# Fitting an antibody to a charged face of an Fe-S oxidoreductase

This site on an Fe-S oxidoreductase from the Terrabacteria group mixes small, greasy helical patches with lysines, arginines and glutamates. A binder must cover the nonpolar surface while accommodating charges of both signs, and any polar group it buries needs a partner.

The target sequence is MATDGSPSADRPGRYAGGIVRRASRLGWLRVVLLHPVIARPGFWFATACGWAWGAVLGRFRLRRAGRLVVASGLPKWAYGQGGTTIGAVYLTTDNAGPSVLEHEAVHAAQWKKYGLAFIPLYLDAGQDARHNRFEIEAGLAKGGYGR

The starting antibody Fv is VH: EVQLQQSGAELVKPGASVKLSCTASGFDLDDYYIHWVKQRPEQGLEWIGRIFAYFELLKYDPKFQGKATITADTSSNTAYLQLSSLTSEDTAVYYCARGYYMDYWGQGTTLTVSS VL: DIVLTQSQKFMSTSVGDRVSVTCKASQNIYYYVAWYQQKPGQSPKALIYSASIRYSGVPDRFTGSGSGTDFTLTISNVQSEDLAEYFCQQNDGEPYTFGGGTKLEIK

Predicted structure:
């Protein structure tokens, strides 16, 4: 029933609610929400939100790094020394080295594929980065997890 | 189901170039890193480089810079490794592997460089 | 480049035994180690990532441990099908590097 040679599934039937088909909680909704006609506008909406949020908190310190928009200079209370990616926008205080930017670019690709459904899918994958498939594929070392 | 199907064995002459392929099925190539790894007889494994096709994030081991070129064609769900200016040192089995942590490997392609 | 050293190139054991394959890194690589099994004539198969996390379908008898510079793959209750070469691999920094391998023979 599994969909994959993905990293160890710690949920029955590949993330009991997860991978292959953990469709029972989000059944027909997952099929609809993951369609590109729904996912792409969601990605653009998330990107707009990330841009606006980053612009406000980072005093318009925006730059491009490839296809990623980096909003730097955010206050430490927002994301501490780390950051987060919302759509195609990576928001951080000053943690924007090449390794981290590669990690966050993978998250932007995940946002683009899944749209707003990325949020519940990411949460369903778990809080521990070492077992969260989205963090694993983005590279745990590149994201600084486990240091 | 996940498969990485690699192209067949190659016998080539020194100085030539070759392009090896790795076709993914059961998953989208651009969702994962694809790595290329060289294995010579009685030797260990050598990482050549990797690509994340969605954003074309390429990285090579410096030892293979200029020797190897990694590309991907997402429309055919296929990654490629091109090796140029072949010498006897390039005789090896070449694997493609999926994922940041190389969780699935293709069957390998044997390349023989001989006069 | 981060060098991984597997000091024992060959190990010999019997079915039912417990063996440990070691891997030493030239610098601190935290938990960023994976282990692979390669049976004769086959491609490598992933066993463990992040030093200690088993992939799905990997038997419980395979256990990874260690952090920093010293890592160990332990095979308890060795089976005849465990005849293979075992490689460690670091993914803390690119270029990724592999250990030289340890060939496990079953008496």
């Amino acid at each position: 029933m599994a969909t994959d040679g993905s990293p160890s599934a710690d949920r029955p039937g590949r993330y009991a609610g997860g991978i292959v088909r953990r469709a029972s909680r989000l059944g027909w909704l997952r099929v609809v929400l993951l369609h590109p006609v729904i996912a792409r506008p969601g990605f653009w909406f998330a990107t707009a939100c990330g841009w606006a949020w980053g612009a406000v908190l980072g005093r318009f310190r925006l730059r491009r790094a490839g296809r990623l928009v980096v909003a730097s200079g955010l206050p430490k209370w927002a994301y501490g020394q780390g950051g987060t990616t919302i759509g195609a926008v990576y928001l951080t205080t000053d943690n924007a080295g090449p390794s981290v930017l590669e990690h966050e670019a993978v998250h932007a690709a995940q946002w683009k594929k899944y749209g707003l459904a990325f949020i519940p899918l990411y949460l369903d994958a778990g809080q521990d980065a070492r077992h969260n498939r989205f963090e694993i594929e983005a590279g745990l070392a590149k994201g600084g997890y486990g240091r | 189901e996940v498969q990485l199907q690699q192209s067949g064995a190659e016998l080539v002459k020194p100085g030539a170039s070759v392009k090896l392929s790795c076709t993914a099925s059961g998953f989208d190539l651009d969702d994962y890193y694809i790595h290329w790894v060289k294995q010579r007889p009685e030797q260990g494994l050598e990482w050549i480089g990797r690509i994340f096709a969605y954003f074309e994030l390429l990285k090579y081991d410096p030892k293979f810079q200029g020797k190897a070129t990694i590309t991907a064609d997402t429309s055919s769900n296929t990654a490629y490794l091109q090796l140029s200016s072949l010498t006897s040192e390039d005789t090896a089995v070449y694997y493609c592997a999926r994922g940041y942590y190389m969780d699935y490997w293709g069957q390998g392609t044997t390349l023989t460089v001989s006069s | 480049d981060i060098v991984l050293t597997q000091s024992q190139k060959f190990m010999s054991t019997s079915v039912g035994d417990r063996v440990s394959v070691t891997c030493k890194a030239s610098q601190n690589i935290y938990y960023y180690v994976a282990w692979y099994q390669q049976k004769p004539g086959q491609s490598p198969k992933a066993l463990i990532y992040s030093a200690s996390i088993r992939y799905s379908g990997v038997p419980d008898r395979f256990t990874g441990s260690g952090s920093g510079t010293d890592f160990t793959l332990t095979i308890s209750n060795v089976q005849s099908e465990d005849l293979a070469e075992y490689f460690c691999q670091q993914n803390d920094g690119e270029p990724y590097t592999f250990g030289g391998g340890t060939k496990l023979e079953i008496k």

The structures and binding effects here are computed estimates that only experiments could confirm. Numbering runs sequentially along each chain and follows no antibody scheme. Binder residues are marked heavy or light, and unmarked residues are the target's. Each mutant is built from, and compared with, the best design so far, called the template.

## The loop bases and the rim

Heavy R98 and light Y55 make no steady contact with the target. Does heavy R98L with light Y55M help, hurt or leave binding alone?

It hurts badly in the prediction, and no reliable bound structure emerges. Contacts do not explain this, though an arginine at the base of heavy CDR3 often supports that loop's shape.

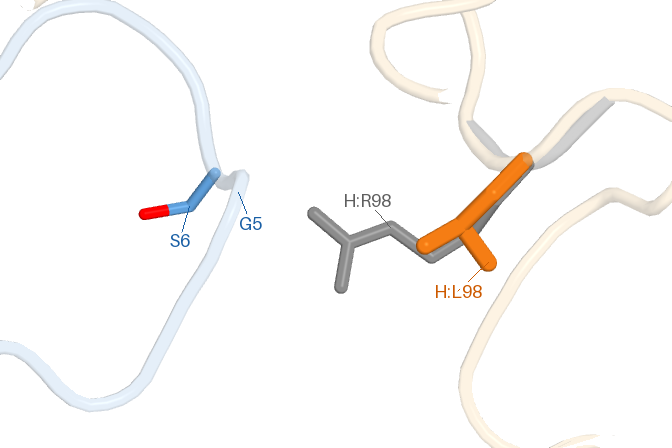
Heavy R98L near target G5 and S6, laid onto the template's pose, with the old side chain gray, the new one orange and the target blue. Only one of the repeated predictions is pictured each time, with dashes for its possible hydrogen bonds; the text goes by what most predictions agree on, which may be fewer bonds.

Light Y49 packs against I136 and hydrogen-bonds to the R130 backbone, light D92 forms a salt bridge with R147, and light Y55 has no steady partner. Does the antibody bind better with light Y49W, Y55F and D92A?

No, it is predicted to bind far worse, and its placement is uncertain. Crowding by tryptophan or removal of the acid could be responsible.

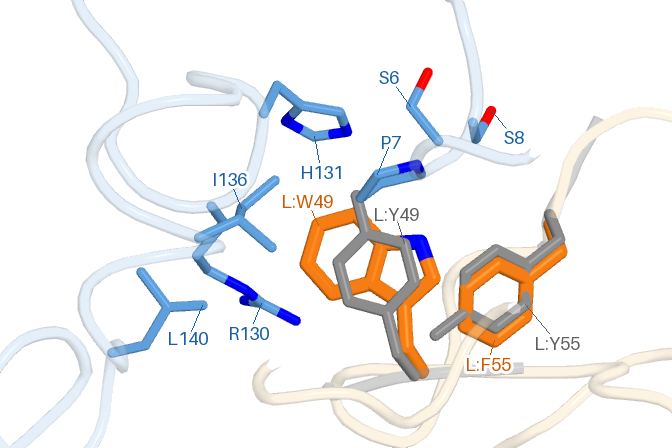
Light Y49W and Y55F near target P7, R130 and I136, laid onto the template's pose.

Heavy Y54 lies against A109 and K112 and hydrogen-bonds to K112 and R67. Light S50 hydrogen-bonds to R130. What is the expected effect of heavy Y54F with light S50Q?

They are expected to enhance binding, and both enter the template. Heavy F54 covers A109, K112 and K113, light Q50 reaches L140, and heavy D30 gains a salt bridge to K113. Added packing may outweigh the lost hydrogen bonds, although neither edit is tested alone.

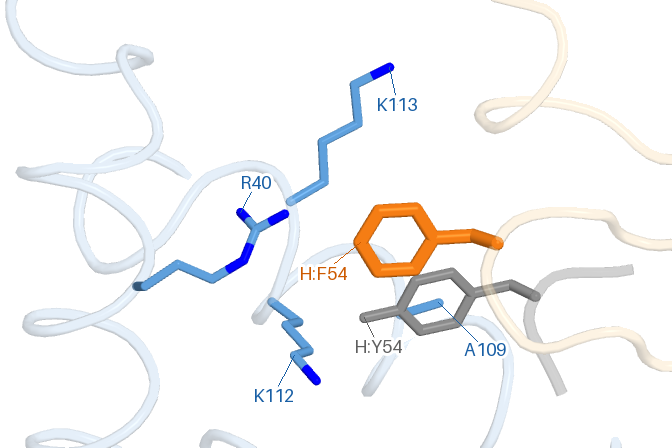
Heavy Y54F beside target A109, K112 and K113.

Light Y49 still contacts R130 and I136, while light Y96 only grazes K142. Are light Y49T and Y96F favourable or unfavourable?

They are favourable in the model, and both are carried forward. Neither new residue holds a steady contact, but heavy Y101 gains G139 and a hydrogen bond to the A141 backbone, and light Y31 gains R130. The smaller side chains may let their neighbours settle against the target.

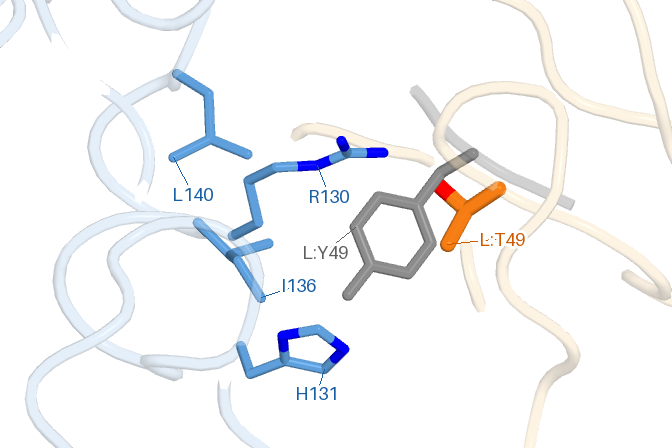
Light Y49T near target R130, H131, I136 and L140.

## The heavy-chain loops and their neighbours

Heavy Y101 packs against I136, G139 and L140 and hydrogen-bonds to the backbone of L140 and A141. Light Y31 touches R130 and G146, and light Q50 hydrogen-bonds to R130 and packs against it and L140. What is the call on heavy Y101L with light Y31F and Q50S: keep, cut or indifferent?

Cut, because predicted binding worsens. Heavy L101 retains only I136 and light S50 makes just glancing contact, though light F31 adds L140. The antibody shifts, moving the heavy CDR1 salt bridges from K113 to K112. The lost hydrogen bonds are a plausible cost.

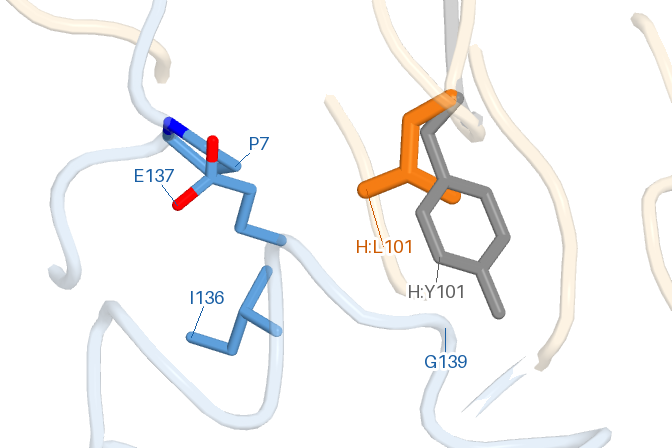
Heavy Y101L near target I136, E137 and G139, with the old binder laid onto the new pose.

Heavy D31 pairs with K113 and hydrogen-bonds to Y114, heavy Y32 rests on E137, and heavy F52 covers V106 and A109. What happens to binding with heavy D31M, Y32R and F52R?

Predicted binding falls sharply, leaving no convincing pose. The edits remove an acid and add a base near the target's lysines, and put a charge over a nonpolar patch. Any of these could be costly.

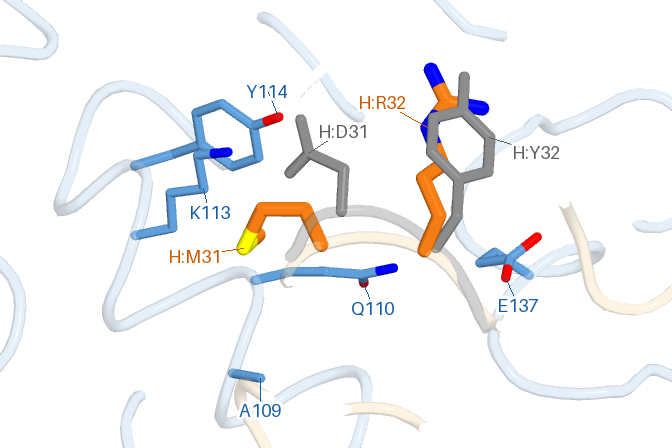
Heavy Y32R and D31M near target K113, Y114 and E137, laid onto the template's pose.

Heavy Y101 grips the stretch from I136 to A141, and light Y31 touches R130 and G146. Does heavy Y101L with light Y31F help, hurt or make no difference?

The pair hurts computed binding. Heavy L101 touches I136 and E137, light F31 adds L140, and the antibody again shifts toward K112. Retaining light Q50 does not rescue these edits, perhaps because leucine cannot replace the tyrosine's hydrogen bonds in this setting.

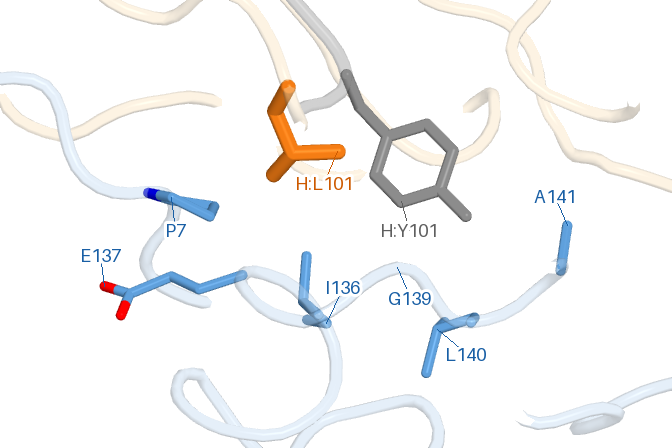
Heavy Y101L beside target I136, E137, L140 and A141.

Heavy Y101 and light Q50 both touch L140, and the glutamine also holds R130. Is binding better with heavy Y101L and light Q50S?

No, it is predicted to be far worse. The pose shifts, heavy L101 keeps only I136, and light S50 merely brushes I136 and L140. The same edits cost less when light Y31F accompanies them, suggesting that phenylalanine compensates by covering L140.

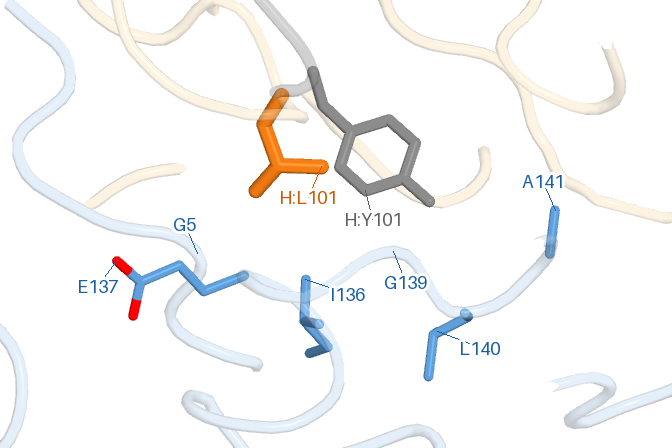
Heavy Y101L beside target I136, G139, L140 and A141.

Heavy Y33 covers V106, heavy Y100 packs against E137, G139 and K142, and both hydrogen-bond to E137 through backbone atoms. What effect is expected from heavy Y33R with Y100K?

They are expected to diminish binding greatly, and the model finds no dependable complex. Despite the nearby glutamates, flexible cations probably replace these broad rings poorly, and K142 may repel them.

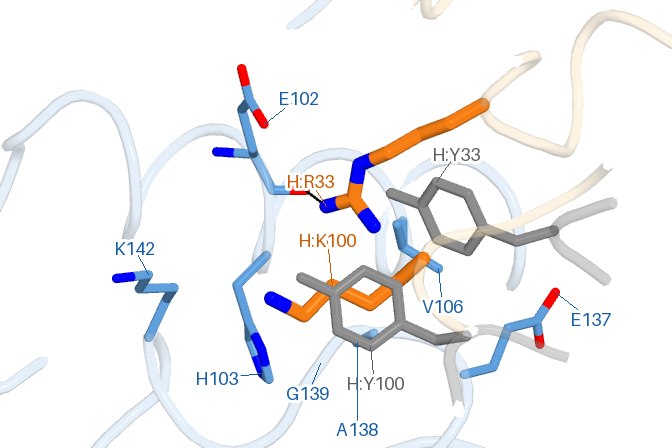
Heavy Y100K and Y33R near target V106, E137 and K142.

## The CDR1 tyrosines and the flanking contacts

Heavy Y32 rests on E137, heavy F54 covers A109, K112 and K113, and light D92 holds R147 by a salt bridge and a backbone hydrogen bond. Are heavy Y32H and F54W with light D92G favourable or unfavourable?

They are strongly unfavourable in the prediction. In a shifted pose, heavy W54 finds R67, A109 and K112, but heavy H32 only skims K113 and light G92 only skims A141. Salt bridges to both R147 and K113 disappear, which may outweigh anything the larger ring offers.

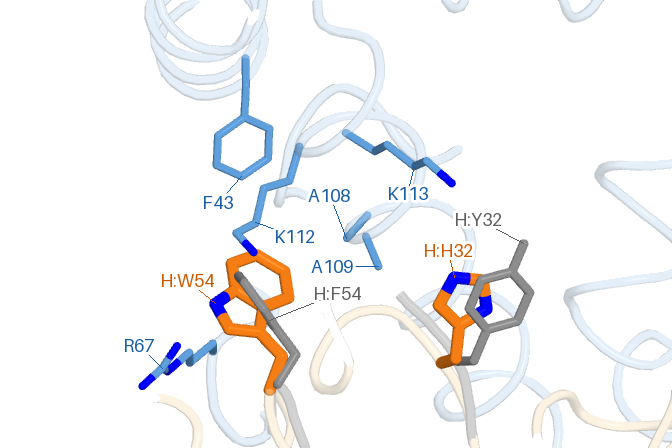
Heavy F54W and Y32H near target R67, A109, K112 and K113, with the old binder laid onto the new pose.

Light Y31 touches R130 and G146. Light Y32 covers L140 and A141 and hydrogen-bonds to the backbone of A141 and Y145. Are light Y31V and Y32F a keep, a cut or a matter of indifference?

The call is indifferent, since predicted binding is about flat, and the template stays. Light V31 hardly reaches G146, while light F32 covers L140, A141 and G146. The ring at light 32 seems to matter more than its hydroxyl.

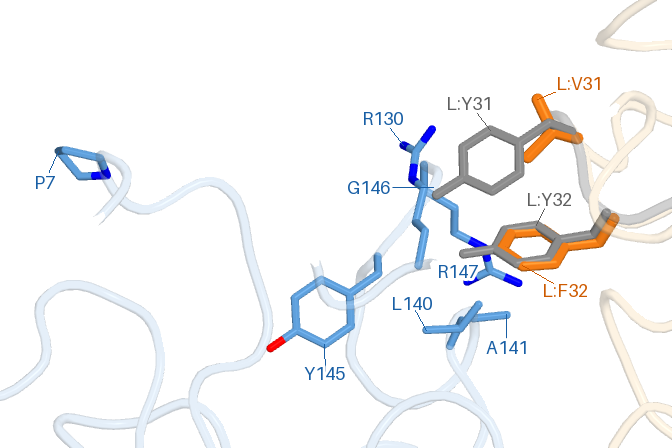
Light Y32F and Y31V beside target R130, L140, A141 and G146.

Heavy Y32 lies on E137, light Y31 on R130 and G146, and light Y32 on L140 and A141. What happens with heavy Y32D and light Y31R and Y32E?

Modelled binding drops steeply, with no trustworthy pose. The likely problems are an acid beside E137, a base beside R130 and a carboxylate over nonpolar L140.

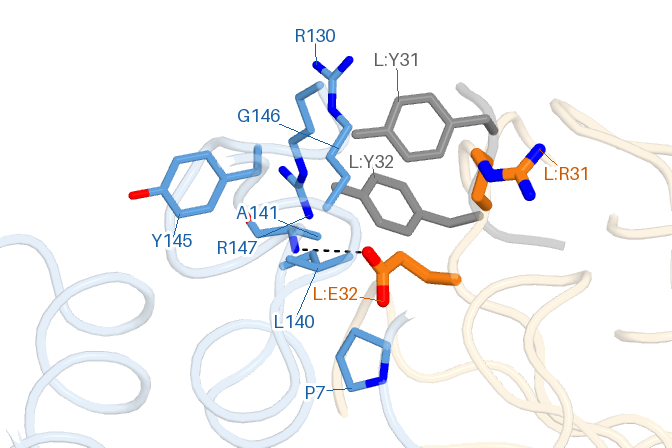
Light Y32E and Y31R near target R130, L140 and A141.

## The CDR2 loops and their surroundings

Heavy R50 forms a salt bridge with E102 but sits close to the like charge of K142. Heavy F52 covers V106 and A109. Does heavy R50K with F52L help, hurt or change nothing?

It hurts predicted binding severely. Heavy K50 keeps both the attraction and the repulsion, while heavy L52 packs on A105 and V106 in a shifted pose. Leucine may fit this flat patch less well than a ring, though the lysine could share the blame.

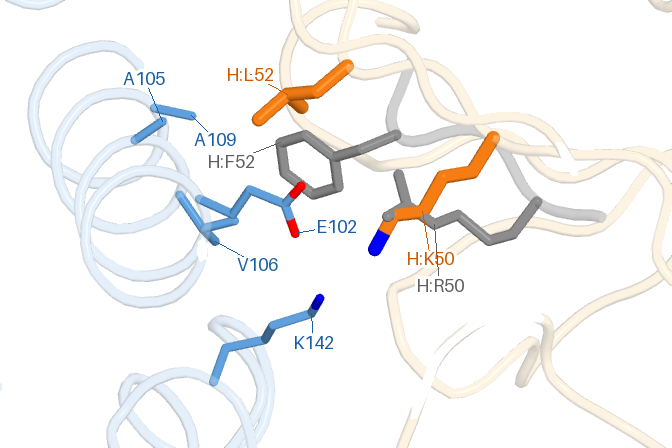
Heavy F52L and R50K beside target E102, V106, A109 and K142.

Heavy Y33 and F52 share V106, and they also contact E137 and A109 respectively. Does the antibody bind better with heavy Y33R and F52Y?

No, the prediction is far worse, and the binding mode is unresolved. Both mutants carrying heavy Y33R fare badly, which casts suspicion on a charge beside V106 without clearing the added hydroxyl.

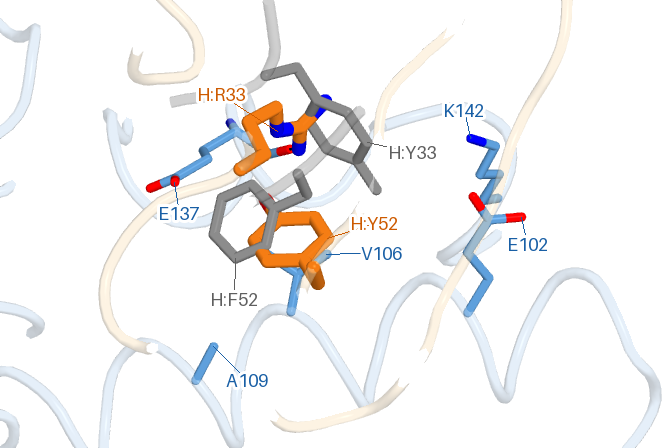
Heavy F52Y and Y33R near target V106, A109 and E137.

Heavy R50 sits between E102 and K142, heavy Y101 hydrogen-bonds to the L140 and A141 backbone, and light Y31 touches R130 and G146. What is the expected effect of heavy R50E and Y101L with light Y31F?

They are expected to enhance binding, and all three join the template. Heavy E50 has no steady contact, heavy L101 packs on P7 and I136, and light F31 adds L140. The other two edits score worse without heavy R50E, so it makes the difference in this background. It probably relieves repulsion with K142, while heavy K59 pairs with E102. The shift toward K112 recurs, but weaker mutants share it, so it cannot alone explain the gain.

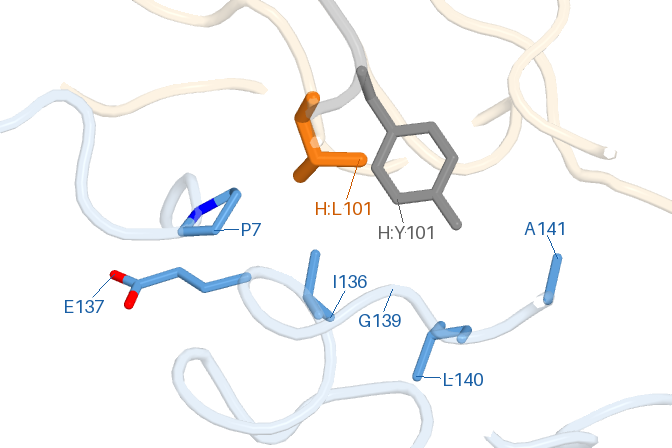
Heavy Y101L beside target P7, I136 and L140.

Light Y32 covers L140, A141 and R147 and hydrogen-bonds to the Y145 backbone, while light Q50 touches L140. Are light Y32P and Q50S favourable or unfavourable?

They are very unfavourable in the model. Light P32 has no steady contact, light S50 just brushes I136, and the shifted pose loses the salt bridge from light D92 to R147. Proline removes the ring and may also distort the loop.

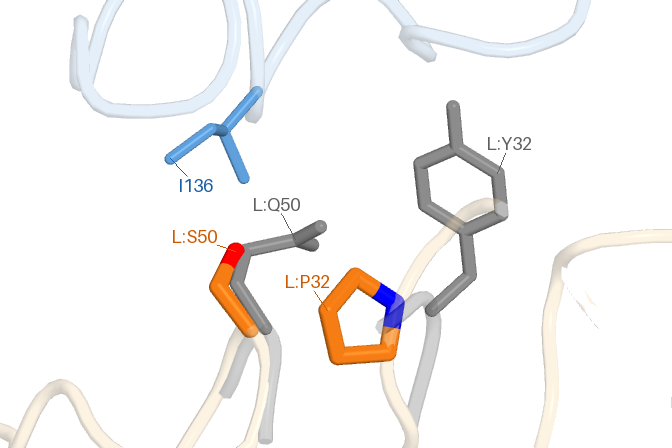
Light Y32P and Q50S near target I136, with the old binder laid onto the new pose.

Heavy F27 has no steady contact. Heavy F54 packs against R67, A108 and A109 and shares a backbone hydrogen bond with R67. Should heavy F27Y with F54A be kept, cut or treated as indifferent?

Cut, as computed binding worsens. Heavy Y27 finds no partner, and heavy A54 keeps a backbone hydrogen bond to R67 but loses the packing. The heavy CDR1 acids slip back toward K113, suggesting that the ring helps seat the antibody.

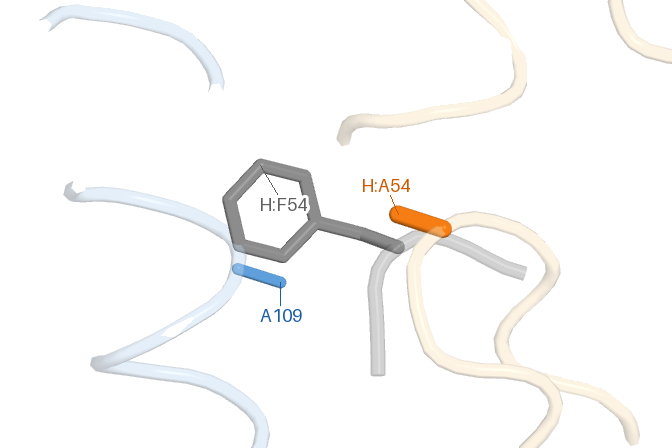
Heavy F54A near target A109, with the old binder laid onto the new pose.

## What this target wants

The best design carries heavy R50E, Y54F and Y101L with light Y31F, Y49T, S50Q and Y96F. It is predicted to bind far better than the start, through a confidently modelled interface.

Its sequence is VH: EVQLQQSGAELVKPGASVKLSCTASGFDLDDYYIHWVKQRPEQGLEWIGEIFAFFELLKYDPKFQGKATITADTSSNTAYLQLSSLTSEDTAVYYCARGYLMDYWGQGTTLTVSS VL: DIVLTQSQKFMSTSVGDRVSVTCKASQNIYFYVAWYQQKPGQSPKALITQASIRYSGVPDRFTGSGSGTDFTLTISNVQSEDLAEYFCQQNDGEPFTFGGGTKLEIK

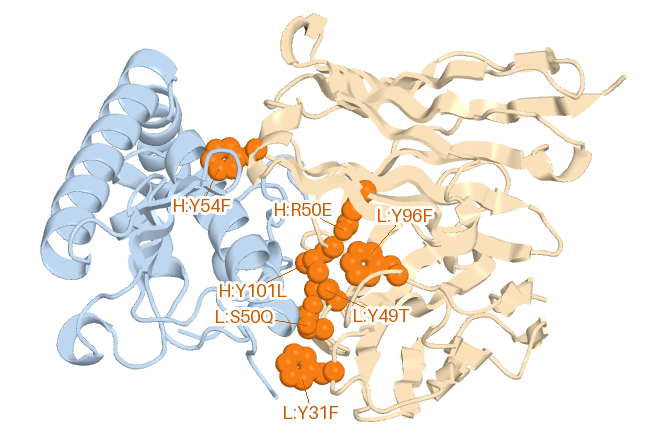
The whole final complex, with the target pale blue, the binder pale orange and the side chains that differ from the start as orange spheres.

The predictions favour aromatic cover in two places. Heavy Y33, F52, F54 and F55 spread over the helical face from L101 to A109. Heavy Y100 and light F31 and Y32 cover the stretch from G139 to R147, with light Q50 adding contact at L140. Phenylalanine serves at heavy 54 and appears tolerated at light 32, and a small residue suits light 49.

Around these patches, the favoured design pairs its charges: heavy D28 and D31 with K112, heavy D30 with R67, heavy K59 with E102, light D92 with R147 and light E94 with K142. At heavy 50, the predictions favour glutamate when heavy L101 and light F31 are present, and leucine at heavy 101 comes out ahead only in that combination.

They disfavour mutants that swap contact rings for charges, shrink heavy 52 or 54, put proline at light 32 or remove the acid at light 92. Changing heavy R98 and light Y55 together also looks costly. These warnings all come from combined edits, so each single position remains less certain than the overall pattern.